# Side-chain choices in a nanobody against odorant binding protein C19

The target is odorant binding protein C19, from Tenebrionidae: MSKTVFIFVIFFYLDFYATGDESVYLSNHEACVKLSGVDETLLETIYEGDVFEDMKFKTYIHCFFKKSGFQDENGVMHFDAIKSSFHKDFSQTENIDKTITECEEKKLNGESALETAFLHFKCFMGEL

The starting nanobody, numbered sequentially along its chain: QVQLQESGGGTVQPGGSLKLSCSAAPEFPLSKFTIGWFRQAPGQEREFVAGIRKNDGDTYYADSVKGRFTISRDNAMNAVYLQMNSVKAEDTAVYYCAASVMYFIGTSPEDYQYWGQGTQVTVSS

Co-folded model of the target and the binder:
Amino acid sequence: MSKTVFIFVIFFYLDFYATGDESVYLSNHEACVKLSGVDETLLETIYEGDVFEDMKFKTYIHCFFKKSGFQDENGVMHFDAIKSSFHKDFSQTENIDKTITECEEKKLNGESALETAFLHFKCFMGEL
Amino acid sequence: QVQLQESGGGTVQPGGSLKLSCSAAPEFPLSKFTIGWFRQAPGQEREFVAGIRKNDGDTYYADSVKGRFTISRDNAMNAVYLQMNSVKAEDTAVYYCAASVMYFIGTSPEDYQYWGQGTQVTVSS
Repeated sequence: MSKTVFIFVIFFYLDFYATGDESVYLSNHEACVKLSGVDETLLETIYEGDVFEDMKFKTYIHCFFKKSGFQDENGVMHFDAIKSSFHKDFSQTENIDKTITECEEKKLNGESALETAFLHFKCFMGEL
Repeated sequence: QVQLQESGGGTVQPGGSLKLSCSAAPEFPLSKFTIGWFRQAPGQEREFVAGIRKNDGDTYYADSVKGRFTISRDNAMNAVYLQMNSVKAEDTAVYYCAASVMYFIGTSPEDYQYWGQGTQVTVSS
């Protein structure tokens, strides 16, 4: 699996050589890998349908959501921002919006902003 | 690496039925992937036909096949099927099975990471 597919699987698998708004998400990804210390090889297994209960991975997800505007400083999820970001990378968005709305309607709430972010990540990946 | 194998293609008369299969090795359970069927007629771009969402099996159909085609999954056989009923001449195409790690059912080829080789369906009288 190429590095291009890697970021795509997380939320916005962008070409490794992305520009503009896409490079912002790549920059956020790189900063959050560094901050969390997550093993990048775990990220490669996501395209095989696996999601891990790893604290470094959860820290990565939480970091990425905050930097990308998907979760605010109070831990509140911003679903319209999430939908808008998917719309940049996908030409057909009806099923994306449906899936994001389904997750919003579940009112997922963890013991912390980090757990709340991870619960939503799992929901968006169909691994809740 | 996921390797998808289509089968079941062939020639069918207008109004007839055909069942396509998409399978993978057991170490790649298809229930963990969103599976889409695409088709490509000569001179046309590859177009979405039907999809089945990973884990929960929710389905989505292109308008052109809705009510005539049914997508389904058999976890024991590790296979996804496309039942084609009331086929029309415009259903003639190479049919491709594709897999995505994403939960939502994408309708563009770019949304899918793994592809089969294709199987020919020909509707002729």

All structures here are computed, and every statement about binding comes from a prediction, not a measurement.

## Trial 1: S100→N

The CDR3 substitution S100→N is predicted to bind better than the starting design. Neither serine nor asparagine holds a lasting contact with the target, so any effect is probably indirect, perhaps through the shape of the loop. The binder's neighboring V101 and M102 now rest against target M125, and its K32 forms a salt bridge with target D50. Meanwhile, binder N55 loses its hydrogen bond to target E127, and binder F104 leaves target F86. This variant becomes the reference.

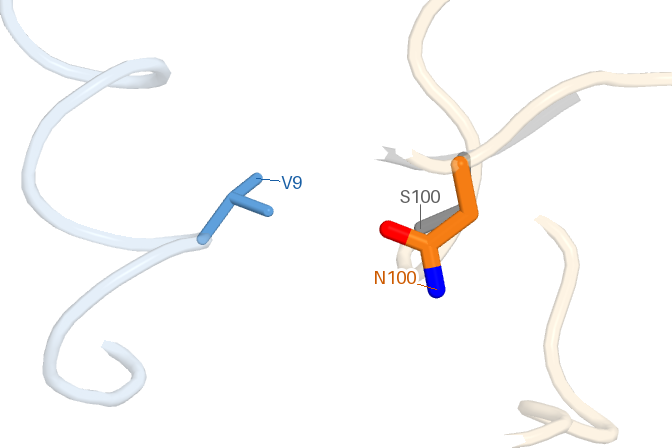
S100→N near target V9, with the old side chain in gray, the new one in orange and target residues in blue. Dashes in these pictures mark polar contacts in a single prediction; only those that persist from model to model count as bonds in the text.

## Trial 2: Y103→L and S108→N

Together, Y103→L and S108→N in CDR3 give a predicted gain. Leucine keeps the tyrosine's backbone hydrogen bonds to target T99 and F124 and still lies against T99 and G126, giving up only M125. This suggests that the site does not need an aromatic ring. N108 just grazes target S91, where serine had no stable contact. The credit cannot be divided, and both substitutions enter the reference.

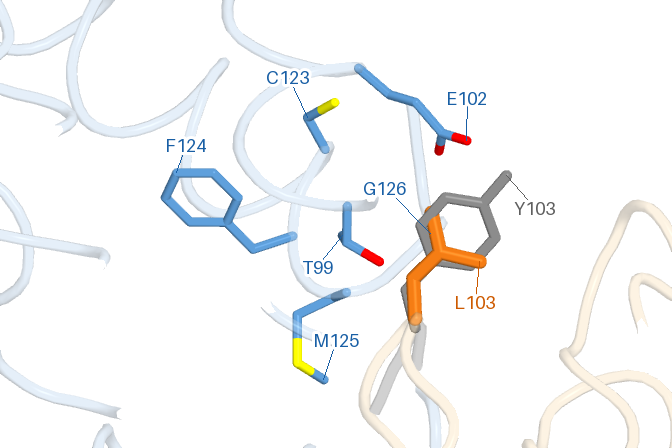
Y103→L with target T99, E102 and C123 through G126.

## Trial 3: D58→W

With D58→W in CDR2, the nanobody is predicted to bind much worse. Aspartate forms a salt bridge with K98 on a target helix, whereas tryptophan merely leans against K98 and N95. Binder L103 also loses its backbone hydrogen bond to target T99. Extra nonpolar surface seems a poor exchange for a complementary charge, and the reference stands.

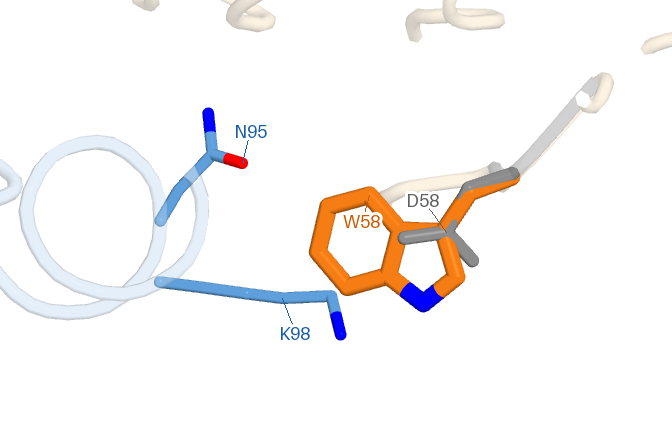
D58→W beside target N95 and K98.

## Trial 4: T107→P

T107→P in CDR3 is computed to be strongly unfavorable. Threonine sits against Q92 in a target loop and hydrogen-bonds to its backbone. Proline has no hydrogen-bond donor and restricts the binder's backbone, either of which might matter in this setting. The model cannot place the variant reliably, so its new contacts are unknown. The substitution is not adopted.

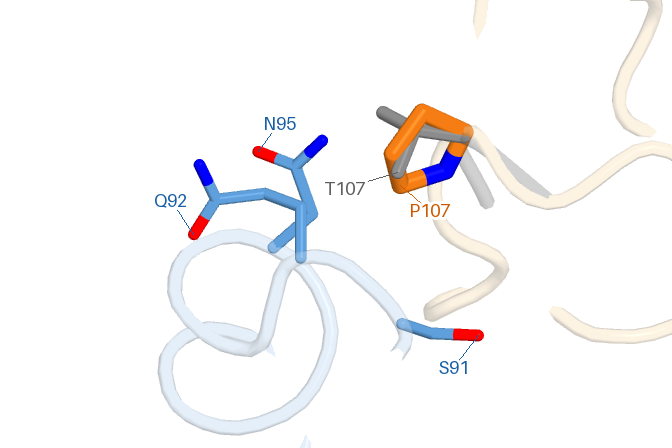
T107→P, laid onto the reference pose, near target S91, Q92 and N95.

## Trial 5: K54→I, Y60→E and Y114→V

Combining K54→I and Y60→E in CDR2 with Y114→V in CDR3 makes binding far less likely, by the model. In the reference, K54 pairs with target E127 and hydrogen-bonds to the backbone of M125. Y60 contacts target Q92 and N95, while Y114 lies against target Y47 and bonds to its backbone.

Isoleucine cannot replace the charge, and both aromatic rings are removed. With no trustworthy pose, the cost cannot be assigned to one position. All three substitutions are dropped.

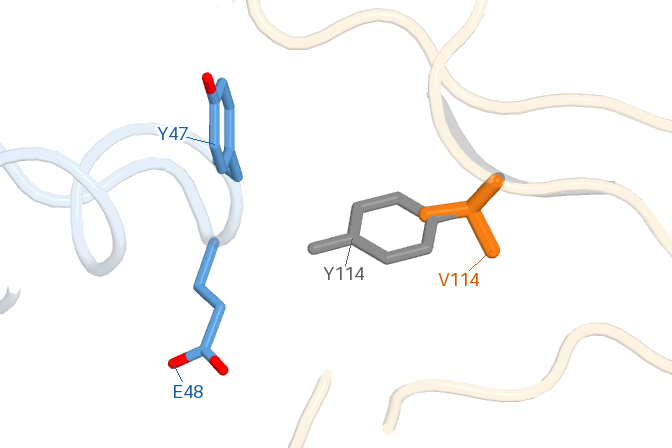
Y114→V, laid onto the reference pose, beside target Y47 and E48.

## Trial 6: K54→M, D58→W and I105→L

A large predicted loss follows K54→M and D58→W in CDR2 plus I105→L in CDR3. The CDR2 substitutions remove the charges that pair with target E127 and K98. Leucine changes the branching of a residue that rests on target N95 and bonds to it through the backbone. The variant's placement is uncertain. D58→W is costly alone and may be enough to explain the result, so little is learned about the others. The reference is unchanged.

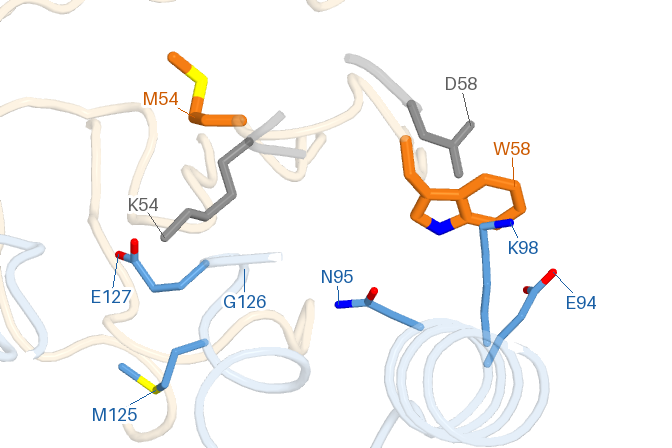
D58→W and K54→M with target N95, K98 and M125 through E127.

## Trial 7: Y60→W

On its own, Y60→W in CDR2 is predicted to be very harmful. Tyrosine hydrogen-bonds to target Q92 and lies against N95. Tryptophan is also aromatic, but it is bulkier and lacks the hydroxyl, so it may fit this polar patch poorly. No dependable pose is available to check that inference. Tyrosine stays.

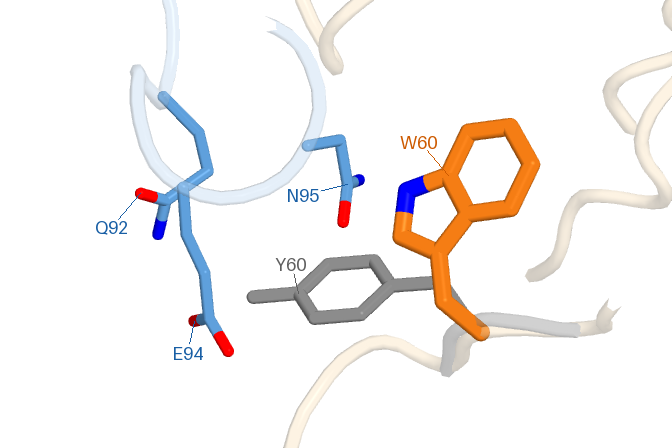
Y60→W, laid onto the reference pose, near target Q92, E94 and N95.

## Trial 8: E110→I

E110→I in CDR3 is predicted to be harmless, with no clear benefit. Glutamate touches target F16, and isoleucine touches Y13 instead. Elsewhere, binder K32 picks up a salt bridge with target E127. One aromatic neighbor replaces another, and the glutamate has no salt bridge to lose, which may explain the tolerance. The reference keeps E110.

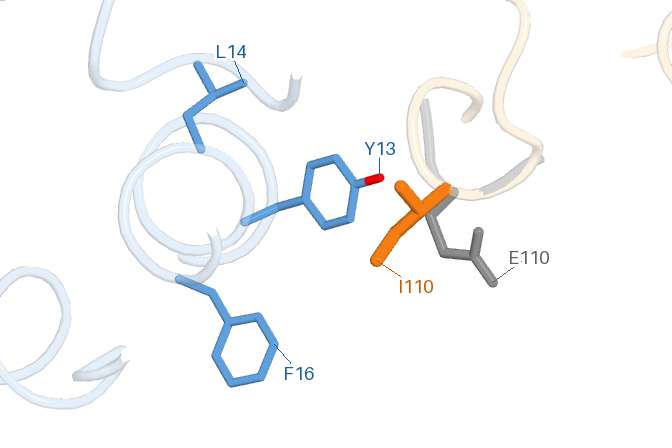
E110→I with target Y13, L14 and F16.

## Trial 9: F33→Q, D58→N and N108→R

The set of F33→Q in CDR1, D58→N in CDR2 and N108→R in CDR3 is predicted to bind far worse. Q33 trades phenylalanine's contact with target E48 for a hydrogen bond to the backbone of Y47. R108 reaches the backbone of target D89, where asparagine only brushed S91. Neutral N58 loses the salt bridge to target K98, and binder Y60 leaves target N95.

As in trial 3, losing the charge at 58 accompanies a large predicted loss, although here the blame may be shared. None of these substitutions is kept.

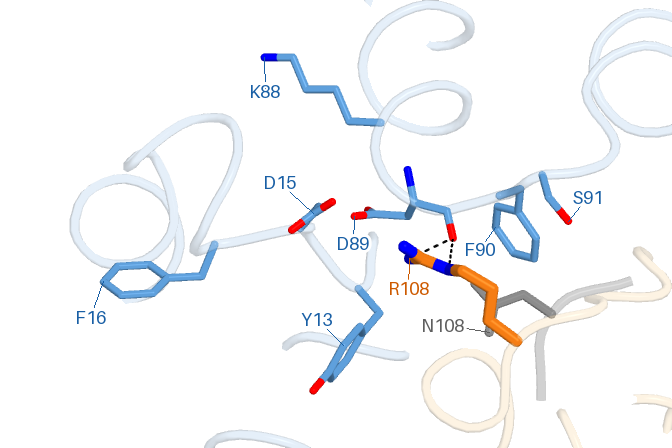
N108→R among target Y13, F16, D89, F90 and S91.

## Trial 10: R53→K

R53→K in CDR2 is computed to be highly unfavorable. Lysine preserves arginine's hydrogen bond to target T99 and salt bridge with E102, and even avoids its closeness to the like-charged K98. The direct contacts therefore do not explain the result. Binder L103 loses its backbone bond to target T99 and binder Y60 leaves target N95, so arginine's longer, flat-ended side chain may help seat its neighbors. R53 is retained.

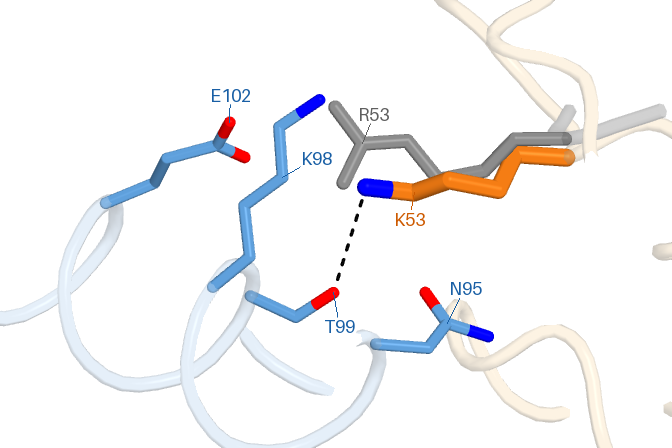
R53→K with target N95, K98, T99 and E102.

## Trial 11: N55→G, L103→P and N108→R

By the model, N55→G in CDR2 with L103→P and N108→R in CDR3 is much less likely to bind. Glycine gives up asparagine's hydrogen bond to the backbone of target G126. Proline keeps the bond to target T99 and nestles against F124, M125 and G126. However, it loses the backbone pairing with F124, as might be expected of a residue with no amide hydrogen. R108 again bonds to the backbone of target D89. The lost hydrogen bonds are plausible causes, but none is tested alone, and the reference holds.

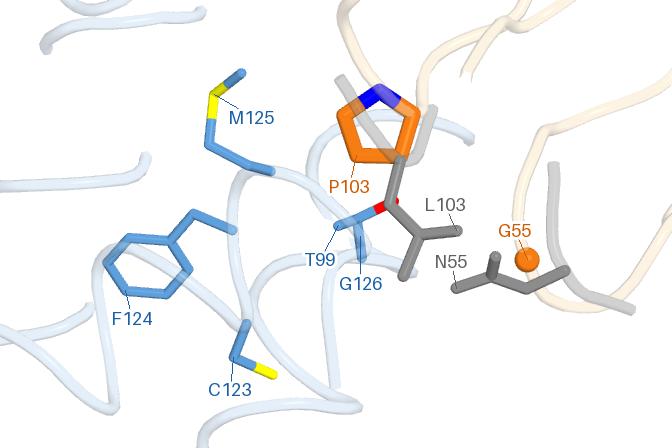
L103→P and N55→G near target T99 and C123 through G126.

## Trial 12: L103→R and D111→L

The CDR3 pair L103→R and D111→L brings a large predicted loss. Arginine adds a salt bridge with target E102 but lacks leucine's backbone hydrogen bond to T99. Where aspartate had no stable contact, L111 meets target Y13 and F90 and bonds to Y13 through its backbone.

Target E102 is already paired with binder R53 in the reference, so another arginine may add little. The bond from 103 to T99 also disappears in trials 3 and 10, which hints that it matters. The pair is set aside, with their separate effects unresolved.

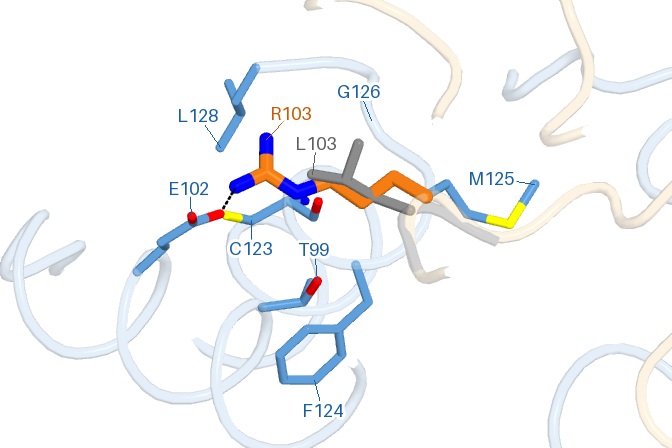
L103→R with target T99, E102, F124, M125 and G126.

## Trial 13: K54→R and I105→H

K54→R in CDR2 with I105→H in CDR3 is predicted to be severely harmful. Arginine keeps the positive charge, but may not match the way lysine reaches both target E127 and the M125 backbone. Histidine puts a polar ring where isoleucine rests on target N95. The modelled complex is too uncertain to show which matters, and neither is carried forward.

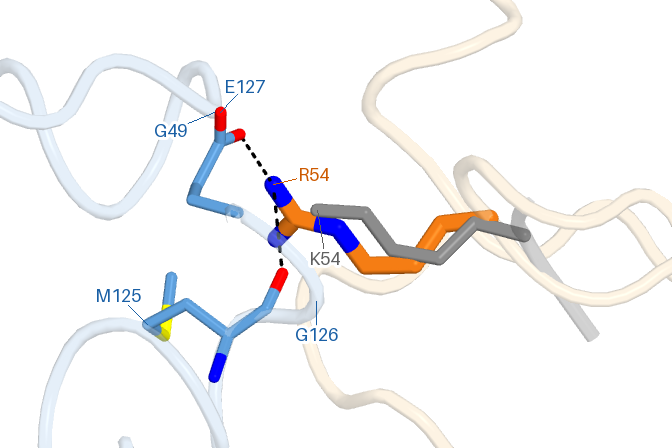
K54→R near target G49, M125, G126 and E127.

## Trial 14: F28→K, T107→P and D111→L

F28→K in CDR1, together with T107→P and D111→L in CDR3, is predicted to bind better. Positions 28 and 111 previously had no lasting target contact. Now K28 forms a salt bridge with target E48, and L111 settles against the hydrophobic F90 and I96 of the target. P107 stays against target Q92 without threonine's hydrogen bond. Binder I105 and Y114 also lose their hydrogen bonds, to target N95 and Y47 respectively, so those bonds appear dispensable here.

T107→P alone, and D111→L with L103→R, are both computed to be strongly unfavorable, so context matters. The new contacts may offset a cost of proline, or the loop may accommodate it differently. All three substitutions join the reference.

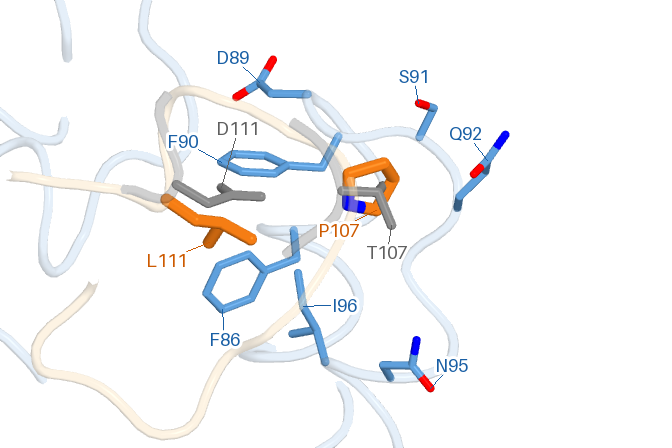
D111→L and T107→P with target F86, F90, Q92, N95 and I96.

## Trial 15: I105→K and P107→S

With I105→K and P107→S in CDR3, the design is predicted to bind far worse. Isoleucine and proline supply compact nonpolar surfaces against target N95 and Q92. Lysine adds charge and serine frees the backbone, which could unsettle this stretch, but the model gives no reliable arrangement to inspect. The reference remains.

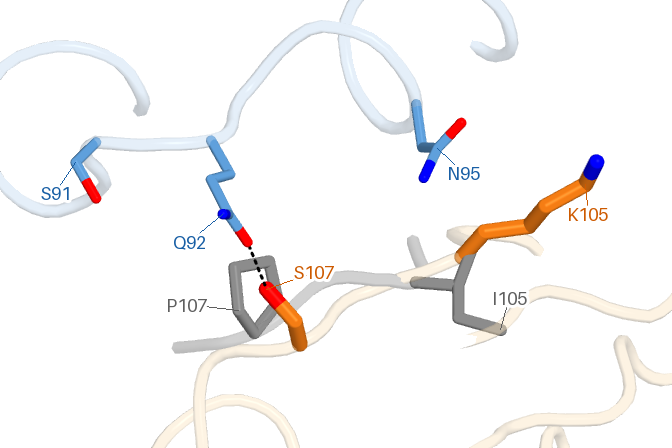
I105→K and P107→S beside target S91, Q92 and N95.

## Trial 16: R53→Y, M102→Y and Q113→Y

R53→Y in CDR2, with M102→Y and Q113→Y in CDR3, is computed to be very unfavorable. Tyrosine cannot reproduce R53's salt bridge with target E102. Rigid rings also replace the flexible M102, which fits against target F124 and M125, and Q113, which touches target I10 and Y47. Crowding and the lost charge are both possible causes, but the pose is unresolved. These substitutions are discarded.

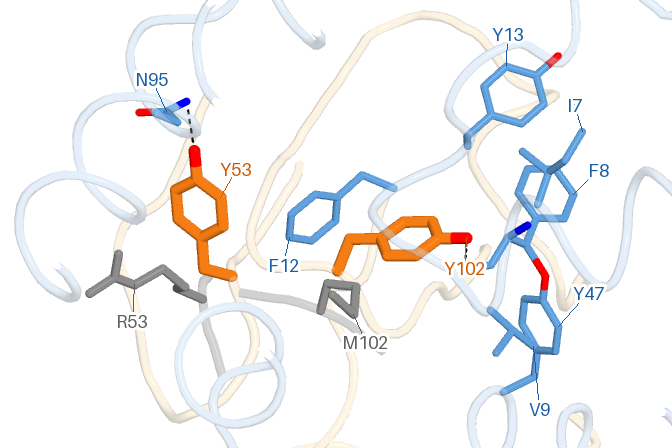
M102→Y and R53→Y, with target residues including V9, Y13, Y47 and N95.

## What this target wants from a binder

The best design comes from trial 14 and carries F28→K, S100→N, Y103→L, T107→P, S108→N and D111→L. It is predicted to bind far better than the start, with a confidently modelled interface.

Its sequence is: QVQLQESGGGTVQPGGSLKLSCSAAPEKPLSKFTIGWFRQAPGQEREFVAGIRKNDGDTYYADSVKGRFTISRDNAMNAVYLQMNSVKAEDTAVYYCAANVMLFIGPNPELYQYWGQGTQVTVSS

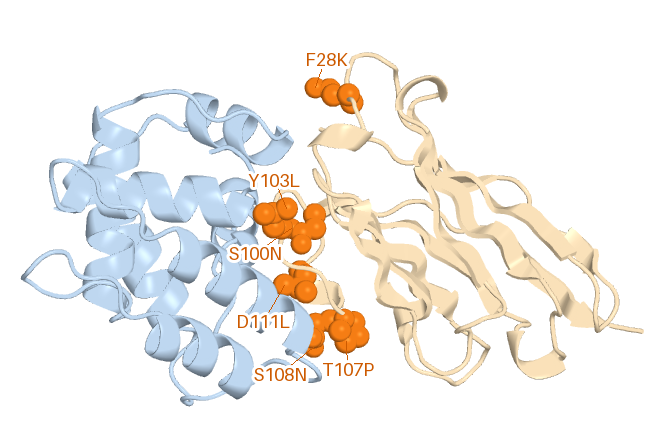
The final complex, with the target in pale blue, the binder in pale orange and side chains that differ from the start as orange spheres.

The predictions favor a hydrophobic CDR3 core. Binder V101, M102, L103, F104 and L111 together cover target Y47, F86, F90, I96, I100, F124 and M125. Position 103 accepts leucine or tyrosine, both of which keep backbone bonds to target T99 and F124. Binder I105 and P107 rest on target N95 and Q92, while Q113 and Y114 flank target Y47.

Around this core, the predictions favor complementary charges. Binder K28, K32, R53 and K54 pair with target E48, D50, E102 and E127, respectively, and binder D58 pairs with target K98. Single substitutions give the clearest support to arginine at 53, aspartate at 58 and tyrosine at 60, while 110 tolerates isoleucine. The evidence for K54 and I105 comes only from combinations.

The model disfavors tryptophan at 58 or 60, lysine at 53, and combinations that remove the CDR2 salt bridges or the backbone bonds at 103. Proline at 107 is favored only in company with K28 and L111, so those three substitutions are best carried together.